# Nanobody edits against a Bacteroidota polyketide cyclase/dehydrase

The surface covered by this nanobody ran across several β-strands, their connecting loops and a neighboring helical stretch of the target, a polyketide cyclase/dehydrase from Bacteroidota. All structures and binding outcomes here came from computation, and none was measured.

Target sequence: MTINQEAPVIQSKEIVINATPEKVWQILTNIDGWSEWNERIQQSSLKGGLKVGNIFTWKTNGSKIKSKIHTTIPNKMLGWEGKTFGARAIHNWFLQPTENGTKVSVEESMEGWIINLIKKKMNLKLADDMTHWLEKLKAEIEKSNTTNNTIDVVT

Starting nanobody (VHH): EVQLVESGGGVVQPGGSLRLSCAASGFTVSDYLMSWVRQAPGKGPEWVSSIVPEDGKILYADSVKGRFTISRDNSKNTLYLQMNSLRPEDTALYYCARDNFASDGVGFGVSSQGTLVTVSS

Computed backbone of the complex, before any changes:
């Protein structure tokens, strides 16, 4: 499932993480653990495993959100969608190996009559949340790499 | 403990009036897009009205424009819907909702349980 390129709210961000795609995937797909490294997420829970069609729940800004997994391609792509009255979103993560790590890309589209009412503010908030998410993911993953990367510090 | 609690529903004759209230706790109503939504028996949800947080813009569905008035009282952290000139087709469960947005998209992250409005002779 691809994002809607005609949506009133679209954001795309990327970062390079100094880790293998397998390590990034392990941390990213551990939905139950998201609140441990991203303080903007208060609760997050997936029952039934990382499978297409399964729903996970999470809490942010005091609100409970349900998301349905639409794609899992190990070490490569995680995608989910959210629906509520008057709004829909598609949220995709892509992992691409690089020479020295993994390029992690995230993109989201948001549409519906509610989104049209608040699209300016929503675009800014989504951009900020995505940047925060990528930075916290990078920090969490690279925290465990610090001792493993001491040999490369000199160059 | 983010909550929305609505009140003010009931039975009223055609042409009558009701005022619905939606009290918020755990967040400031003026910081969020707030909406009234209704669901008639056997039908899907229908948007009624919204108030936008930043510029205070107010929007109504065509079916209620001129008859319904959305407002908020920031000192009481409460959203209102004044319903005048009620018709039998306004019969529905009415609830309020706060927008929410996150990096996964969308929701009314919080909604009330609803209050029944019945317009009948």
């Amino acid at each position: 499932m691809t994002i809607n390129q005609e949506a009133p709210v679209i954001q795309s961000k990327e970062i390079v993480i100094n880790a293998t795609p397998e390590k990034v995937w392990q941390i990213l797909t551990n939905i139950d653990g998201w609140s441990e490294w991203n303080e903007r997420i208060q609760q997050s829970s997936l029952k039934g495993g990382l499978k297409v069609g399964n729903i996970f729940t999470w809490k942010t800004n005091g609100s409970k959100i349900k998301s349905k997994i639409h794609t899992t391609i190990p070490n490569k792509m995680l995608g989910w969608e959210g629906k509520t009255f008057g709004a829909r979103a598609i949220h995709n993560w892509f992992l691409q190996p690089t020479e020295n790590g993994t390029k992690v890309s995230v993109e989201e589209s948001m549409e519906g009559w509610i989104i049209n009412l608040i699209k300016k503010k929503m675009n800014l908030k989504l951009a900020d949340d995505m940047t925060h998410w990528l930075e916290k993911l990078k920090a969490e993953i690279e925290k465990s790499n610090t001792t493993n990367n001491t040999i490369d510090v000199v160059t | 403990e983010v909550q929305l609690v609505e009140s003010g529903g009931g039975v009223v004759q055609p042409g009558g009036s009701l005022r619905l209230s939606c009290a918020a706790s755990g967040f400031t109503v003026s910081d969020y897009l707030m909406s009234w939504v209704r669901q008639a028996p056997g039908k899907g949800p229908e948007w009624v009205s919204s108030i936008v947080p930043e510029d205070g813009k107010i929007l109504y569905a065509d079916s209620v424009k001129g008859r319904f008035t959305i407002s908020r009282d920031n000192s009481k952290n409460t959203l209102y819907l004044q319903m005048n000139s009620l018709r039998p087709e306004d019969t529905a469960l009415y609830y309020c909702a706060r927008d929410n947005f996150a990096s996964d998209g969308v929701g009314f992250g919080v909604s009330s349980q609803g209050t029944l409005v019945t317009v009948s002779s």

Residues are numbered sequentially along each chain, without an antibody numbering scheme.

## Round 1: F108→H + G109→Y

F108→H + G109→Y was neither favored nor disfavored against the starting design, which remained the running best. Binder F108 had rested on target F85 and I114. Histidine gave up I114, but touched target T84 and hydrogen-bonded to the F85 backbone, while the new tyrosine lay against target K64.

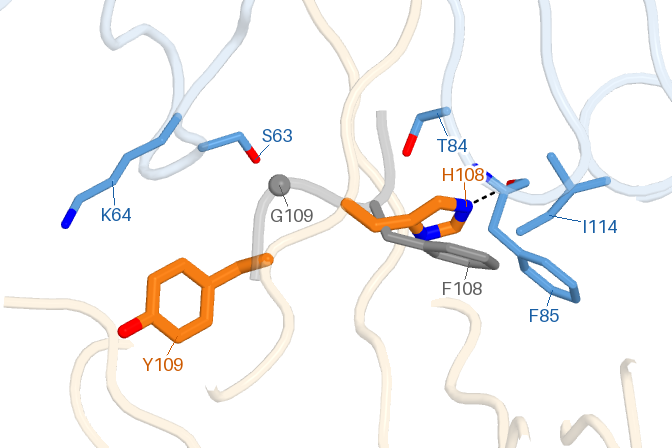
F108→H + G109→Y near target K64, T84, F85 and I114, with old side chains gray, new ones orange and target residues blue. Here and below, any dashes link polar atoms that lie close in one sampled model; some don't hold up in repeat predictions, and the text doesn't count them.

## Round 2: L59→I

L59→I gave a comparable predicted binder and was not kept. Both isomers leaned on target L117, suggesting that branching mattered little there. Elsewhere, binder V106 lost contact with target A89.

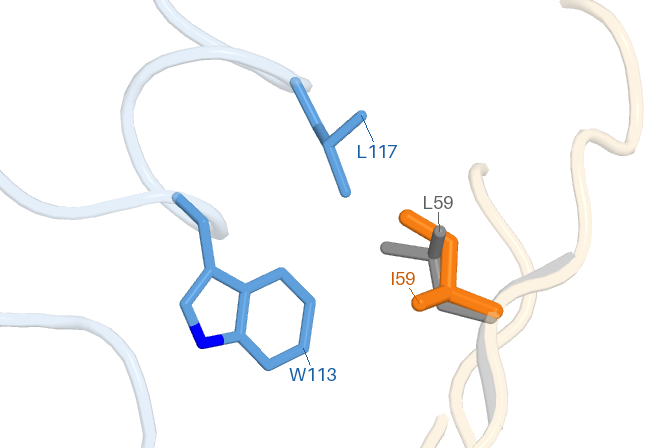
L59→I beside target W113 and L117, with the old binder laid onto the new pose.

## Round 3: N100→G + F108→N

The calculation was indifferent to N100→G + F108→N, so the running best stood. Glycine surrendered most of the contact with target S63. Binder N108 left target F85 and I114 and formed a backbone-to-backbone hydrogen bond with target K64. New hydrogen bonds from binder Y32 and G107 to target N61 and T84, respectively, may have offset the lost packing.

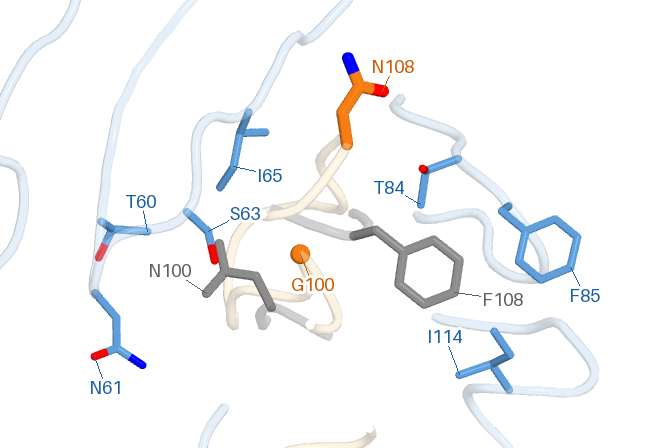
N100→G + F108→N among target N61, S63, T84, F85 and I114.

## Round 4: D104→L

D104→L left predicted binding about level and was set aside. Leucine kept the contact with target W58 and added D129 and W133, while its backbone hydrogen bond moved from target E108 to H91. The pose shifted, pairing binder E54 with target K121 in a salt bridge but breaking binder R98's hydrogen bonds to target N61 and S63.

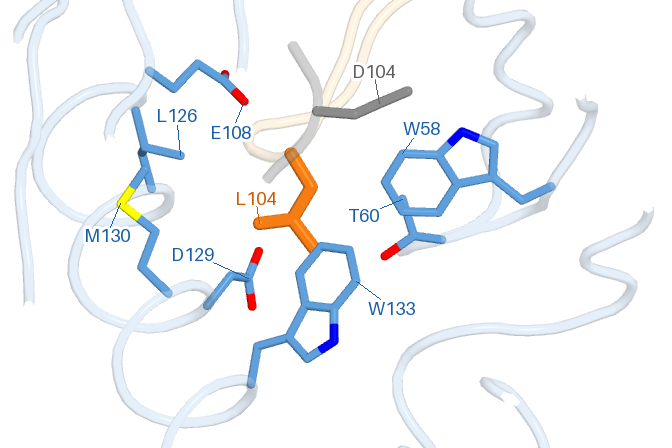
D104→L with target W58, E108, D129 and W133.

## Round 5: N100→Q + A102→T

With N100→Q + A102→T, the calculation showed no real preference, and neither edit was retained. Glutamine left target S63 and only grazed T84 and F85. Threonine, bulkier than alanine, settled against target T60 and N61, perhaps compensating.

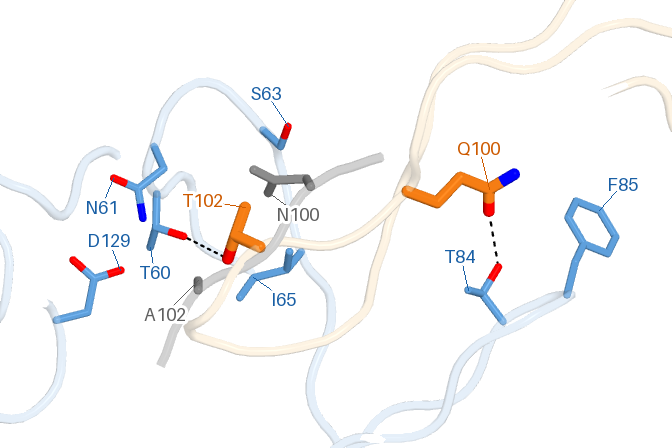
N100→Q + A102→T near target T60, N61, S63, T84 and F85.

## Round 6: S103→Q

S103→Q was favored by the calculation and became the running best. Serine had touched target L126 and D129. The longer glutamine kept D129 and reached target W58 on a strand and W133 on a helix. Packing against these broad aromatic rings plausibly outweighed the loss of binder R98's hydrogen bonds to target N61 and S63, especially as binder N100 now bonded to the N61 backbone.

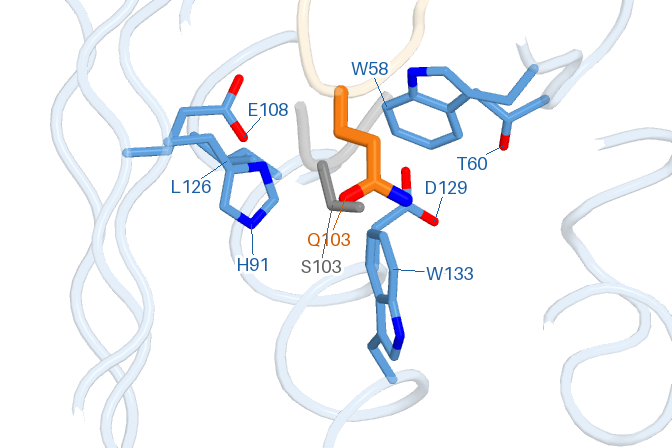
S103→Q among target W58, L126, D129 and W133.

## Round 7: V52→S

V52→S produced a far better predicted binder and was carried forward with Q103. Valine had simply rested against target L117, whereas serine kept that contact and also hydrogen-bonded to its backbone. Binder L33 now touched L117 too, and binder E54 met target I118 and bonded to the backbone of target K119. A small hydroxyl-bearing side chain probably let this part of the nanobody fit the helical stretch more closely.

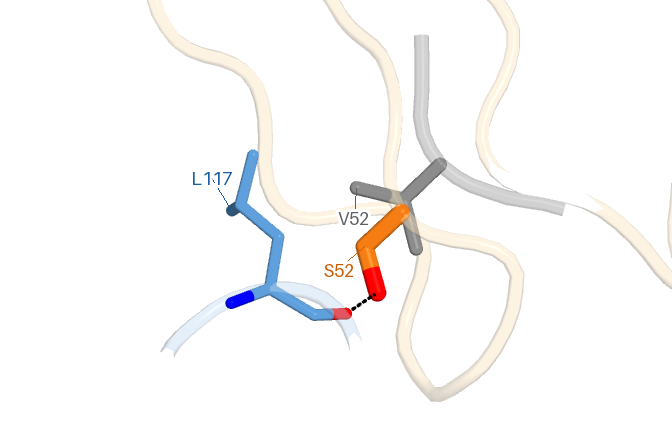
V52→S beside target L117.

## Round 8: Q103→N

The calculation strongly disfavored Q103→N, and glutamine stayed. It had contacted target W58, D129 and W133, but the asparagine variant could not be placed reliably. The same amide on a chain one methylene shorter may have been unable to span the tryptophans.

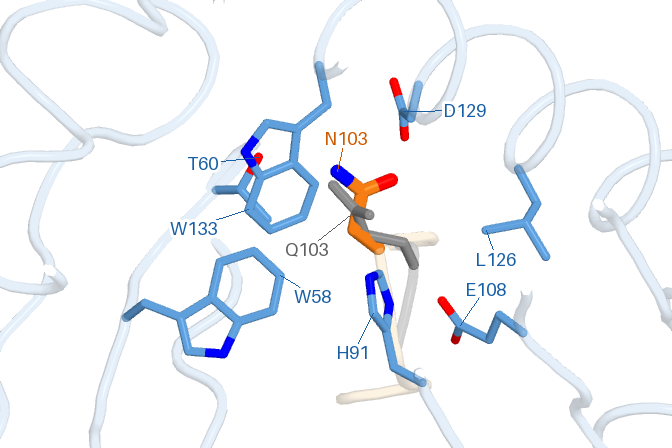
Q103→N with target W58, D129 and W133.

## Round 9: Q103→G

Q103→G was a far poorer predicted binder than the running best and was dropped. Glycine removed the side chain that had met the target tryptophans, and no dependable pose emerged. Lost packing and added flexibility may both have contributed. Length alone was an incomplete explanation, since the short serine had supported a pose in earlier designs.

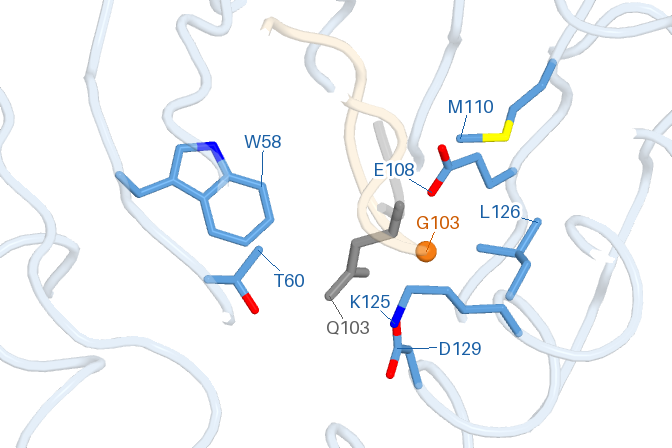
Q103→G near target W58, L126 and D129.

## Round 10: V106→Y

V106→Y was disfavored by the calculation, so valine remained. Tyrosine preserved the backbone hydrogen bond to target T84 and the packing with target I114, but exchanged target A87 for F85. Nearby contacts rearranged in both directions: target K121, for example, lost binder P53 and gained a bond from binder D31. The larger ring may have fitted less comfortably, though the contacts gave no clear cause.

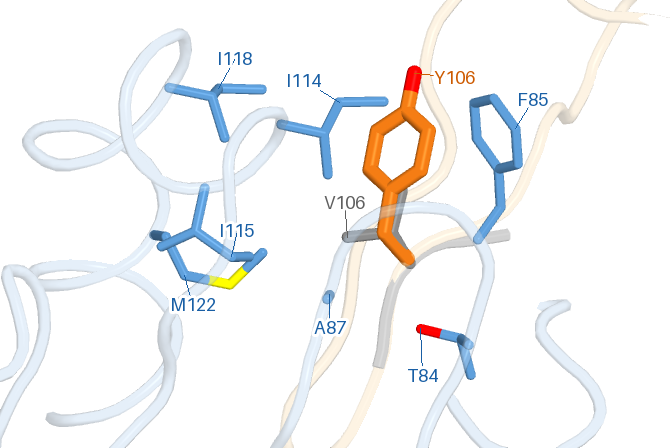
V106→Y among target T84, F85, A87 and I114.

## Round 11: P53→V

A far poorer predicted binder resulted from P53→V, which was discarded. Proline had nestled against target I118 and K121, while valine made no lasting contact. Binder K57 also came away from target L117. Because both side chains are small and nonpolar, the difference likely lay in the loop shape imposed by proline's ring.

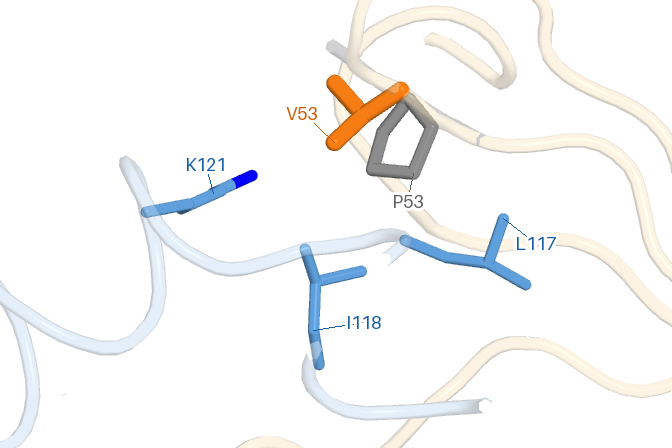
P53→V beside target L117, I118 and K121.

## Round 12: L33→E + S50→F

L33→E + S50→F was heavily disfavored by the calculation and went no further. Binder L33 had covered target L117 and I118, and binder S50 had only brushed target W113 and L117. The variant's placement was uncertain. A charge facing hydrocarbon or crowding by the new ring could have been responsible, but the edits were not tested separately.

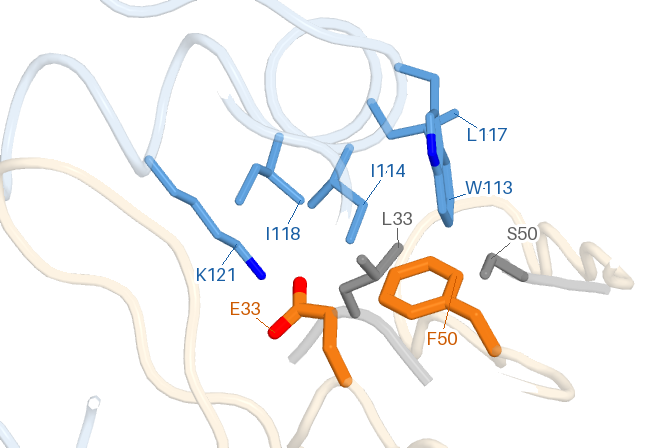
L33→E + S50→F near target W113, L117 and I118.

## Round 13: D31→R + L33→F

D31→R + L33→F made a much poorer predicted binder, leaving the running best unchanged. No trustworthy pose was obtained. Binder D31 had sat near target K121, where arginine might be repelled, and phenylalanine might be too bulky for leucine's place on target L117 and I118. Neither edit could be blamed alone.

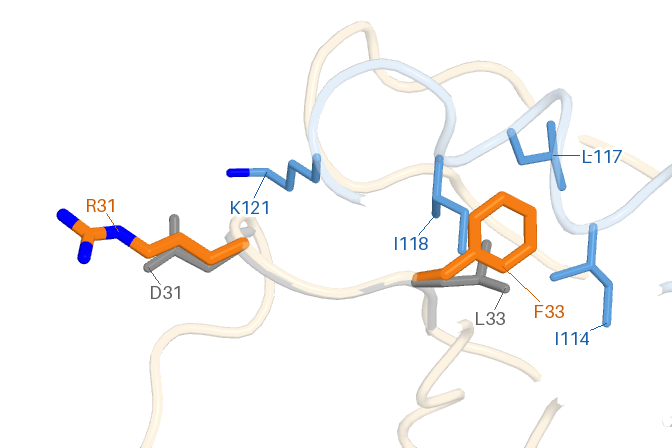
D31→R + L33→F near target L117, I118 and K121, with the variant laid onto the earlier design's pose.

## Round 14: F101→L + G107→T

The calculation favored F101→L + G107→T, and both edits joined the running best. Leucine retained phenylalanine's contacts with target I118, K121 and M122, released K125, and bonded through its backbone to target N61. Where glycine had offered target S63 a backbone hydrogen bond, threonine supplied a side-chain bond and packing. Target K121 also gained a salt bridge with binder D99 and a bond from the backbone of binder D31. This richer polar network may explain the gain, which belonged to the pair jointly.

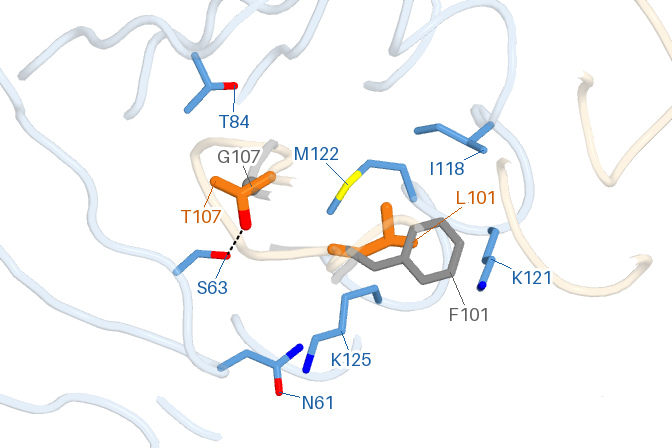
F101→L + G107→T among target N61, S63, I118, K121 and M122.

## Round 15: N100→H + Q103→L

N100→H + Q103→L was sharply disfavored by the calculation and was not adopted. Binder N100 had hydrogen-bonded to target S63 and the N61 backbone, while binder Q103 lay against target W58 and W133. The variant had no reliable pose. Histidine may have disrupted those bonds, or branched leucine may have lacked glutamine's reach and polarity.

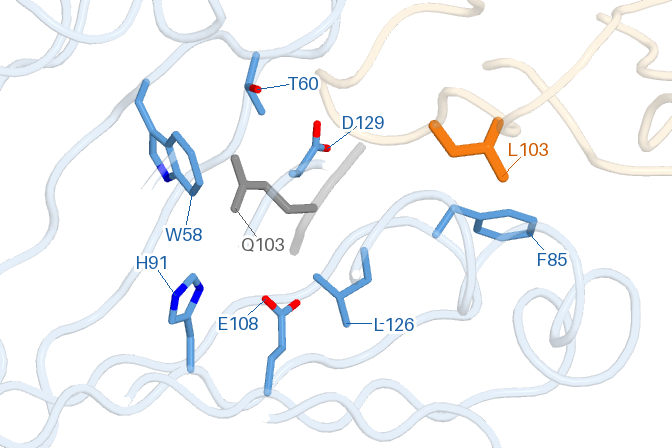
Q103→L near target W58, L126 and D129, with the variant laid onto the earlier design's pose.

## Round 16: L101→N

L101→N yielded a far poorer predicted binder, so leucine was kept. Asparagine preserved the backbone hydrogen bond to target N61 but lost the packing against target I118, K121 and M122. The salt bridge from binder D99 to K121 disappeared too. This patch apparently needed a hydrophobic partner, which both leucine and phenylalanine had provided.

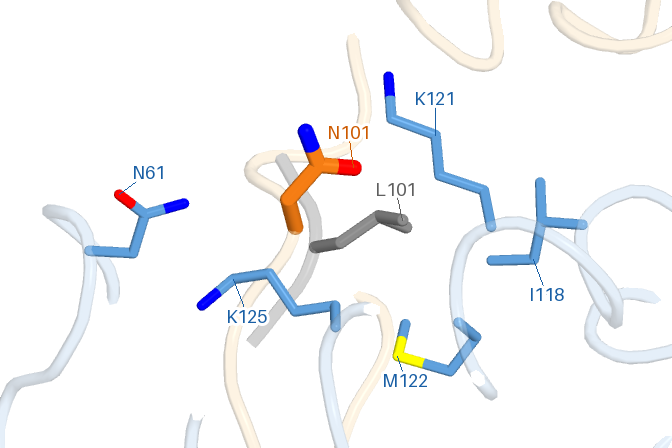
L101→N with target N61, I118, K121 and M122.

## V52→S + F101→L + S103→Q + G107→T

The best design overall combined these four edits and was a far better predicted binder than the start, with a confidently modelled interface.

Final nanobody: EVQLVESGGGVVQPGGSLRLSCAASGFTVSDYLMSWVRQAPGKGPEWVSSISPEDGKILYADSVKGRFTISRDNSKNTLYLQMNSLRPEDTALYYCARDNLAQDGVTFGVSSQGTLVTVSS

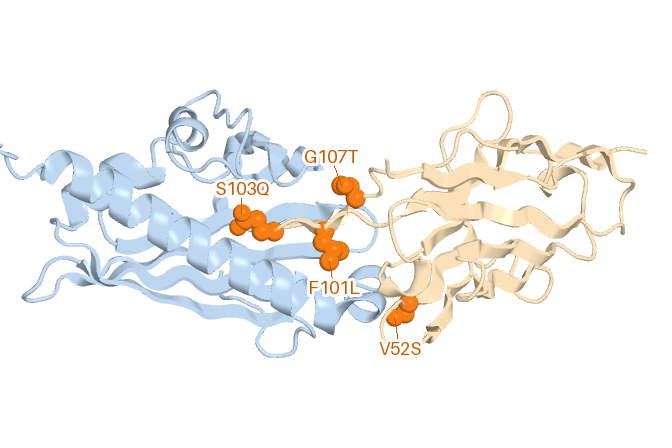
The whole final complex, with the target pale blue, the binder pale orange and side chains that differ from the start as orange spheres.

Along the target's helical stretch, the predictions favored hydrophobic cover with well-placed polar groups. Binder L33 covered target L117 and I118, and a nonpolar residue at binder position 101 covered target I118, K121 and M122. A small hydrogen-bonding serine at binder position 52 and a rigid proline at 53 were preferred, beside binder E54's bonds to the target backbone.

Across the strands and loops, the predictions favored glutamine at binder position 103, reaching target W58 and W133, and compact valine over tyrosine at binder position 106. The best design also presented small polar side chains, N100 and T107, to target S63. Binder positions 59, 104 and 108 tolerated the substitutions tried in the starting design.

The calculation argued against asparagine or glycine at binder position 103, valine at 53 and a polar side chain at 101. It also cautioned against charge or aromatic bulk at 33, although that evidence came only from paired edits.